# Side-chain swaps in a minibinder against BetI

The target is the transcriptional regulator BetI from Methanomassiliicoccales.

Target sequence: MPRTIKASPDRANEIIEAARDLFNEKGFENTSVDDIVRKVGVAKGLFYYYFDSKEEIIGILYERLFEEISASITAVMEKKGLTALERFGEVFETNRDITCRSSMLVAYFKKERNQSFHLTMERRAQGLLIDAMEGIIIQGVNEGTFHVDHPRETAIALNALYRGLKHDLPPEPTSEGLMRMFDALRNLSERLLGMDAGSLDIFDKLLPPSIGGTGRPRTARRSSNVRK

Starting binder: MSEEEKKALIERILNFFEVMQPLFIDDENDPIYKAFLEAFKDRLRELIPELSEEEIEELREELIRRIRERQRRRRRRRRR

Here is the predicted structure of the unmutated complex.
Amino acid sequence: MPRTIKASPDRANEIIEAARDLFNEKGFENTSVDDIVRKVGVAKGLFYYYFDSKEEIIGILYERLFEEISASITAVMEKKGLTALERFGEVFETNRDITCRSSMLVAYFKKERNQSFHLTMERRAQGLLIDAMEGIIIQGVNEGTFHVDHPRETAIALNALYRGLKHDLPPEPTSEGLMRMFDALRNLSERLLGMDAGSLDIFDKLLPPSIGGTGRPRTARRSSNVRK
Amino acid sequence: MSEEEKKALIERILNFFEVMQPLFIDDENDPIYKAFLEAFKDRLRELIPELSEEEIEELREELIRRIRERQRRRRRRRRR
Repeated sequence: MPRTIKASPDRANEIIEAARDLFNEKGFENTSVDDIVRKVGVAKGLFYYYFDSKEEIIGILYERLFEEISASITAVMEKKGLTALERFGEVFETNRDITCRSSMLVAYFKKERNQSFHLTMERRAQGLLIDAMEGIIIQGVNEGTFHVDHPRETAIALNALYRGLKHDLPPEPTSEGLMRMFDALRNLSERLLGMDAGSLDIFDKLLPPSIGGTGRPRTARRSSNVRK
Repeated sequence: MSEEEKKALIERILNFFEVMQPLFIDDENDPIYKAFLEAFKDRLRELIPELSEEEIEELREELIRRIRERQRRRRRRRRR
């Protein structure tokens, strides 16, 4: 018998939200069913009327996050009147939101010793981004903005580029190293999309105007480059 | 440069760093966050050398305020 169909959605949701708060506050393993029901103000029997375990609730929370991510991406893909470049910028904003939500789950599941589950869920979320990027690339090819022979493989490569640049940052990079990485992301993305250097418009909003003004690193980063 | 050009360039630099922050930095405790803020300050020094260190520090705090405001709006929507 599906308990969500037979039970008040408000009551089940109160329990789910209390559990979410406690899981975020003190961790999944440190949160008991007693903690959850005490926070809501209900009997333990009512918890078990709705849910078999707290493990069921963590699964529900993940599916809710995935549904929200999926709906956000779908909304971007369904917006009318956007060029491929404009839609790409919107997906960047959606990716920031996904990254924020996913980082909370990543930290949580690493502590809970379920890395296989974490990796499966990470793959699902990245699959949504790759599907969206493929659609945008096809649109850009049709518009004449992108020159790409293999849209899906290019979307996979763009996703891998972003992840690789993020993952291989040293723990305490220099400010110069970070700016080099940002410029590399722009340059490599343009190459993957078959665009001229400097023509990826979303990065014009993202990269500072430093043409000819970006000097080589010096030991004293406070120095002015006014003479250059 | 004129005050209008300087203000526009400051705004563009603020917007760039605000947009780039979530791509590479999970939260304020991330070790990369310190280098990120130093990169912002270095960029201001390079592109707008007439800024004082006091003004640069005020802009760093403005960047932090923008990042926190954006995170707060996302948390509110997620909880609903």

All structures and binding outcomes here are computed predictions, not measurements.

## Trial 1: Pro31Phe

Q: Pro31, in the binder's second helix, grazes target Pro171. Is Pro31Phe predicted to strengthen or weaken binding?

A: Predicted to weaken it, so the starting design remains the incumbent, or best so far. The variant cannot be placed reliably on the target, leaving no contacts to explain why.

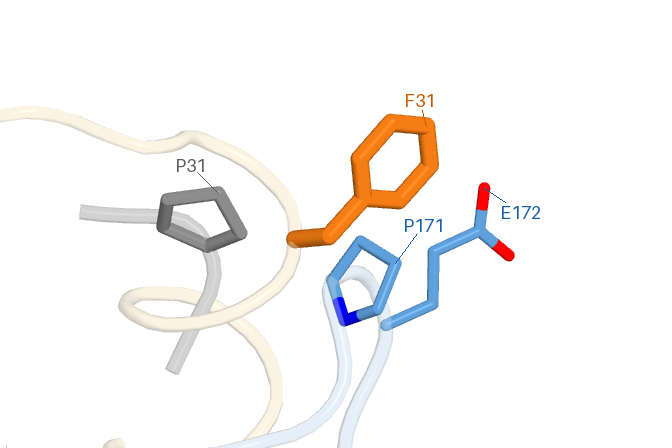
Pro31Phe near target Pro171 and Glu172, with the old side chain gray, the new one orange and target residues blue. In every panel, a dashed line is a polar contact in that particular model; the text follows the consensus of the predictions, so the two can differ.

## Trial 2: Phe17Arg

Q: Phe17, in the binder's first helix, brushes target Met179. Plainly, is Phe17Arg expected to help or harm binding?

A: Harm, by prediction. No dependable binding arrangement emerges. A charge may be unwelcome beside this hydrophobic surface.

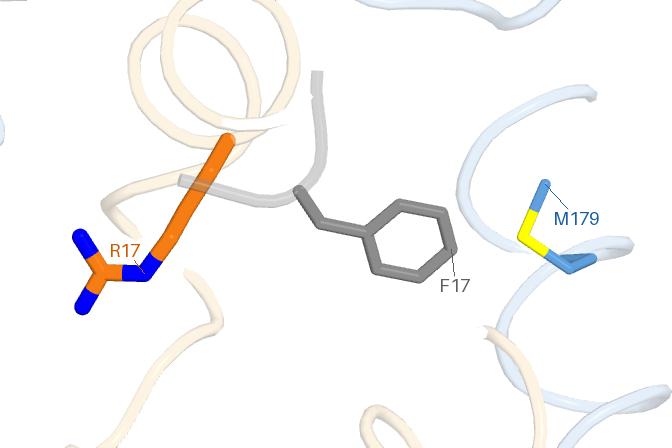
Phe17Arg, laid onto the earlier pose, beside target Met179.

## Trial 3: Asp26Phe and Glu38Gln

Q: Binder loop residue Asp26 forms a salt bridge with target Lys166, while second-helix Glu38 skims target Ser175. Is Asp26Phe with Glu38Gln predicted to outperform the incumbent?

A: No, they are predicted to perform alike, and the incumbent stays. Gln38 rests against Ser175, but Phe26 finds no lasting partner. Small gains may offset the lost salt bridge.

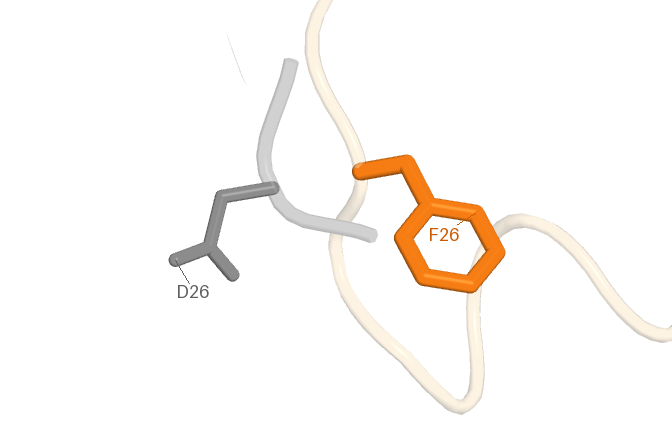
Asp26Phe, with the old binder laid onto the new pose and no target residue close enough to draw.

## Trial 4: Arg12Ile, Ala35Thr and Arg78Glu

Q: The binder's first-helix Arg12 grazes target Asp204, Ala35 in the second helix touches target Pro173, and Arg78 in the third faces the like charge of target Arg101. Do Arg12Ile, Ala35Thr and Arg78Glu impair predicted binding?

A: No, it is predicted to be preserved, and none is kept. Ile12 meets target Leu206, and Thr35 hydrogen-bonds to Pro173's backbone. Glu78 pairs with Arg101 but approaches the target's acidic Glu68 and Asp97, perhaps trading one repulsion for another.

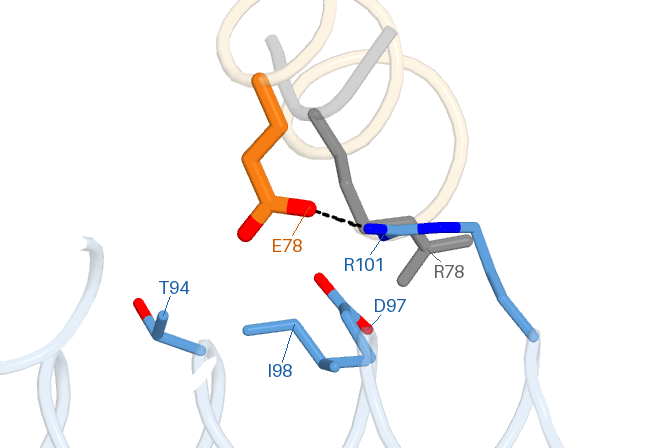
Arg78Glu near target Asp97 and Arg101, with the old binder laid onto the new pose.

## Trial 5: Gln21Tyr and Ile25Val

Q: Neither the binder's first-helix Gln21 nor its loop residue Ile25 keeps contact with the target. Up, down or flat: predicted binding after Gln21Tyr and Ile25Val?

A: Up, in the model, and both swaps enter the incumbent. Tyr21 has no consistent partner, but the backbones of binder Val25 and Pro22 now hydrogen-bond to target Arg96. The pair may help the loop settle there, though neither swap can be credited alone.

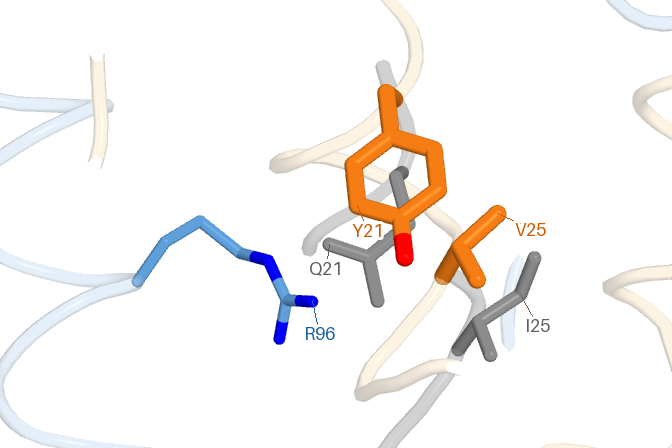
Ile25Val and Gln21Tyr with target Arg96.

## Trial 6: Asp27Gln

Q: Binder loop residue Asp27 has no regular target partner. Is Asp27Gln predicted to strengthen or weaken binding?

A: Predicted to weaken it, so it is dropped. Gln27 finds no partner either, while binder Asp26 loses a salt bridge to target Arg96 and binder Phe24 leaves target Tyr162. Asp27 may support the loop's shape indirectly.

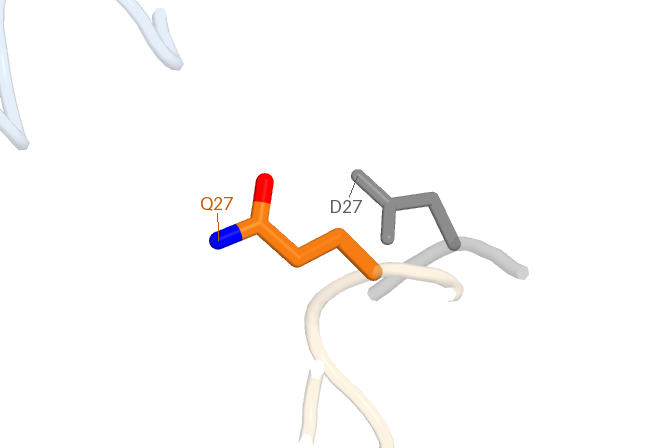
Asp27Gln, with no target residue close enough to draw.

## Trial 7: Arg12Lys, Glu18Met and Pro22Ile

Q: In the binder's first helix, Arg12 skims target Asp204 through Leu206, Glu18 lacks a stable contact, and Pro22's backbone bonds to target Arg96. Are Arg12Lys, Glu18Met and Pro22Ile expected to help or harm binding?

A: Help, by a large predicted margin, and all are carried forward. Ile22 keeps the backbone bond and lies against target Glu93 and Leu207. Lys12 makes only glancing contact, and Met18 nothing lasting. The binder repositions, bringing its Phe16, Phe17 and Val19 against target Arg186, Phe182 and Phe203, respectively. Replacing proline may improve both helix shape and packing, but the credit belongs to the set.

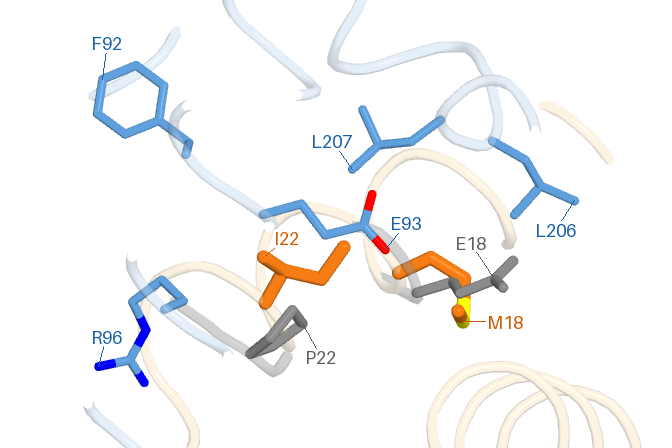
Pro22Ile and Glu18Met near target Glu93, Arg96 and Leu207, with the old binder laid onto the new pose.

## Trial 8: Met18Arg, Val19Ile and Arg43His

Q: Binder Met18 has no steady partner, and Val19 touches target Phe203. The binder's second-helix Arg43 touches target Met179 and pairs with Asp183. Is a variant with Met18Arg, Val19Ile and Arg43His predicted to outperform the incumbent?

A: No, it is predicted to underperform and is discarded. Arg18 gains a salt bridge to target Glu93, but the binder moves, Ile19 loses Phe203, and His43 retains only Met179. The losses plausibly outweigh the new charge pair.

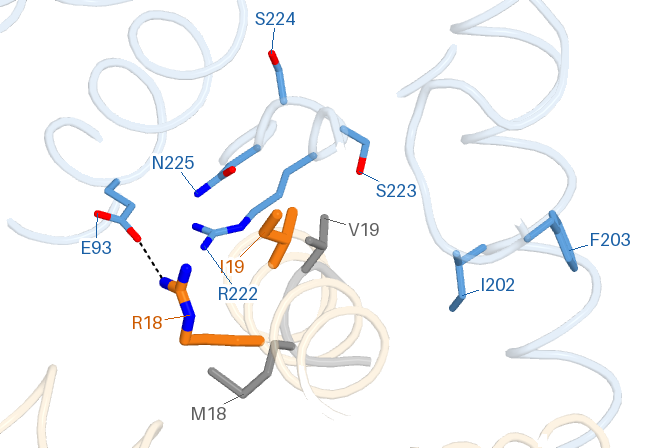
Val19Ile and Met18Arg with target Glu93, Ile202 and Phe203.

## Trial 9: Arg78Phe

Q: Binder Arg78 lies against target Arg101 despite their like charges. Does Arg78Phe impair predicted binding?

A: No, the prediction holds level, and the incumbent stands. Phe78 rests on target Asp97 and Arg101, while the binder slides and its Leu23 loses a backbone bond to target Arg96. The removed repulsion may have cost little.

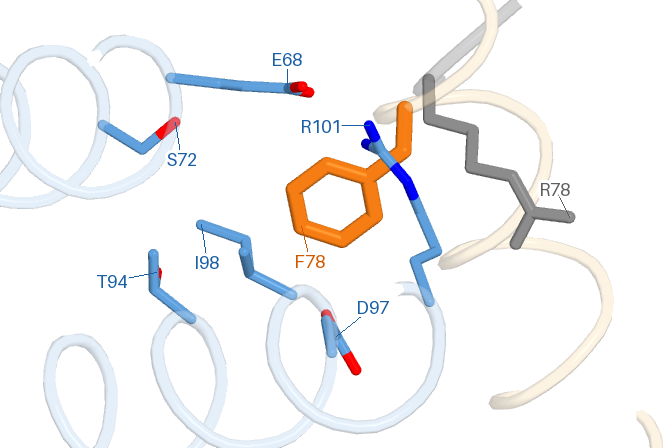
Arg78Phe near target Asp97 and Arg101, with the old binder laid onto the new pose.

## Trial 10: Met20Lys, Ile22Asn and Ile32Leu

Q: The binder's first-helix Met20 nestles against target Phe182, Leu185 and Phe203. Its Ile22 touches target Glu93 and Leu207, and its second-helix Ile32 touches target Leu169 and Pro173. Up, down or flat: predicted binding after Met20Lys, Ile22Asn and Ile32Leu?

A: Down, as modelled, so none is kept. Leu32 retains the same partners, but Lys20 holds only Phe182, and Asn22 only its backbone bond to target Arg96. Polar side chains probably suit this largely hydrophobic surface poorly, though no swap is isolated.

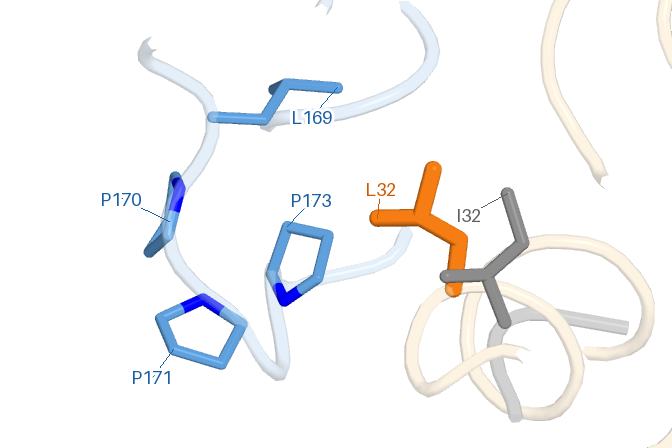
Ile32Leu beside target Leu169 and Pro173.

## Trial 11: Arg78Tyr

Q: Binder Arg78 still sits against target Arg101. Is Arg78Tyr predicted to strengthen or weaken binding?

A: Neither; predicted binding stays about the same, and the incumbent remains. Tyr78 touches target Asp97 and Arg101, while binder Arg74 trades a salt bridge with target Glu93 for one with Asp97. The hydroxyl brings no evident benefit.

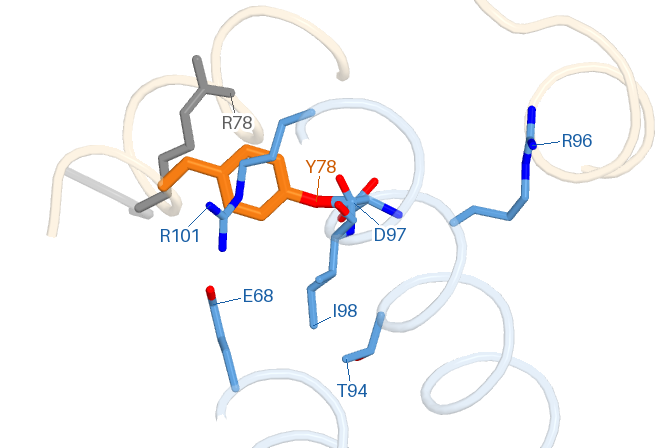
Arg78Tyr near target Asp97 and Arg101, with the old binder laid onto the new pose.

## Trial 12: Arg78Asn

Q: With binder Arg78 beside target Arg101, is Arg78Asn expected to help or harm binding?

A: Neither, really, by prediction, so arginine stays. Asn78 hydrogen-bonds to target Asp97 and touches Arg101. Charged, aromatic and small polar residues fare alike here, suggesting that this position contributes little.

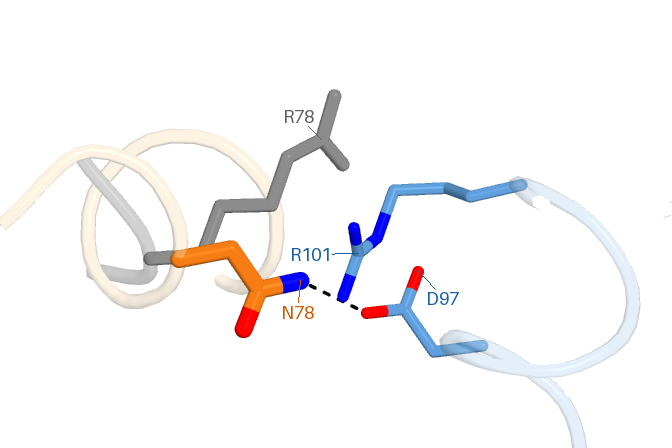
Arg78Asn with target Asp97 and Arg101.

## Trial 13: Asp26Phe

Q: Binder Asp26 now pairs with target Arg96 and touches Cys100. Is Asp26Phe alone predicted to outperform the incumbent?

A: Yes, it is predicted to outperform, and it becomes the incumbent. The ring lies against target Arg96, Thr99, Cys100 and Lys166, and binder Tyr21 gains hydrogen bonds to Arg96. Arginine and lysine have long hydrocarbon stems that can accommodate a ring. In trial 3, alongside Glu38Gln, this swap found no partner, so its value probably depends on the positioning provided by the swaps kept since.

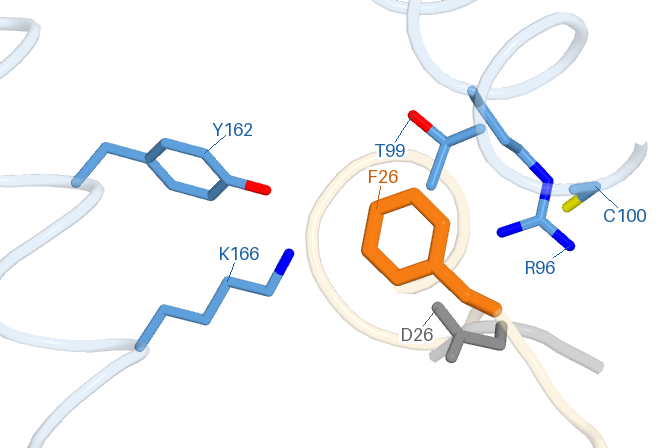
Asp26Phe among target Arg96, Thr99, Cys100, Tyr162 and Lys166.

## Trial 14: Phe16Tyr, Arg70Phe and Arg74Met

Q: Binder Phe16 touches target Phe182, Arg186 and Phe203. In the binder's third helix, Arg70 forms a salt bridge with target Glu93, as Arg74 does with Glu90 and Asp97. Do Phe16Tyr, Arg70Phe and Arg74Met impair predicted binding?

A: Yes, it is predicted to be impaired, and the set is dropped. Tyr16 hydrogen-bonds to target Asp183 but leaves Arg186. Phe70 meets target Arg96 and Ile211, and Met74 touches Asp97. Losing the salt bridges to this acidic patch is a plausible cause, though Tyr16 may contribute.

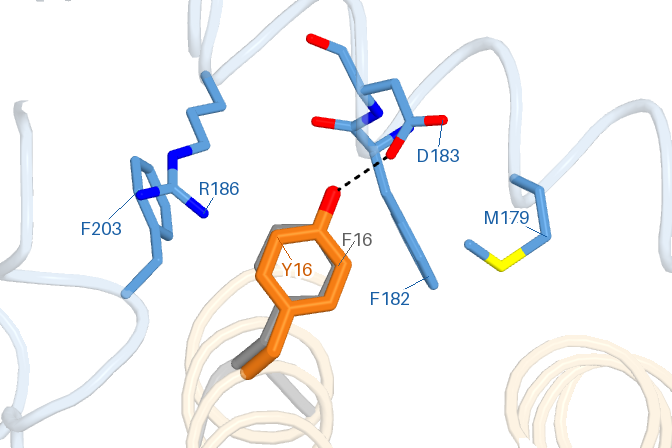
Phe16Tyr with target Phe182, Asp183, Arg186 and Phe203.

## Trial 15: Asn15Arg and Asp42Glu

Q: The binder's first-helix Asn15 brushes target Phe203, Asp204 and Leu207. Its second-helix Asp42 hydrogen-bonds to target Ser175 and touches Met179. Up, down or flat: predicted binding after Asn15Arg and Asp42Glu?

A: Flat, as computed, so the incumbent stays. Glu42 keeps the same partners. Arg15 bonds to the target backbone and pairs with Asp204, while binder Lys12 switches from Asp204 to target Asp201. The new pairing may largely replace an existing one.

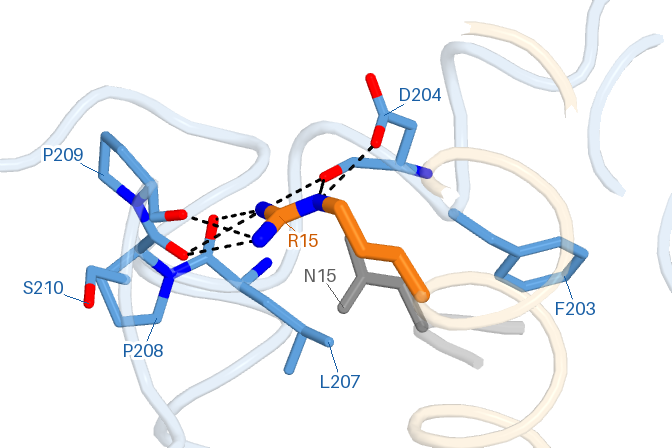
Asn15Arg near target Asp204, Leu207 and Pro208.

## The best design

The design from trial 13 is the overall best, with far better predicted binding than the start. It carries Arg12Lys, Glu18Met, Gln21Tyr, Pro22Ile, Ile25Val and Asp26Phe.

Final sequence: MSEEEKKALIEKILNFFMVMYILFVFDENDPIYKAFLEAFKDRLRELIPELSEEEIEELREELIRRIRERQRRRRRRRRR

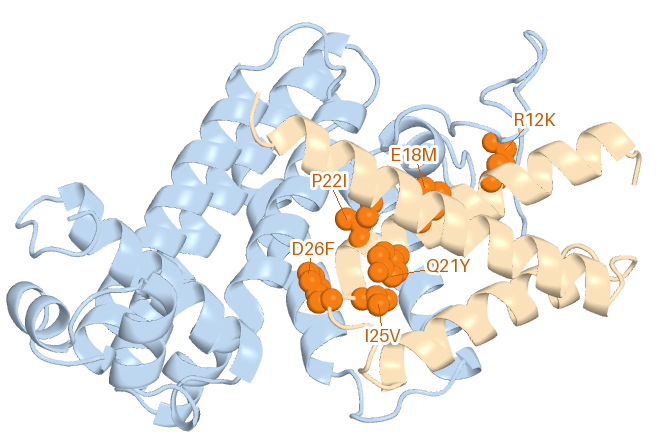
The final complex, with the target pale blue, the binder pale orange and the changed side chains as orange spheres.

## What this target wants

The predictions favor a hydrophobic first helix. Binder Phe16, Phe17, Val19, Met20, Leu23 and Phe24 cover a target surface that includes Phe92, Tyr162, Phe182, Leu185 and Phe203. Around target Arg96, they favor hydrophobic Ile22, hydrogen bonds from Tyr21 and Val25's backbone, and an aromatic ring at binder position 26 once the loop sits close enough.

Polar contacts flank this core. Binder Asp42 bonds to target Ser175 and Arg43 pairs with target Asp183, while binder Arg70 and Arg74 supply positive charge to target Glu90, Glu93 and Asp97. Binder position 78 tolerates varied side chains without predicted gain.

The predictions argue against Phe17Arg, Pro31Phe and Asp27Gln. With less certainty, because these swaps came in groups, they also disfavor polar residues at binder positions 20 and 22 and the removal of arginine at 43, 70 or 74.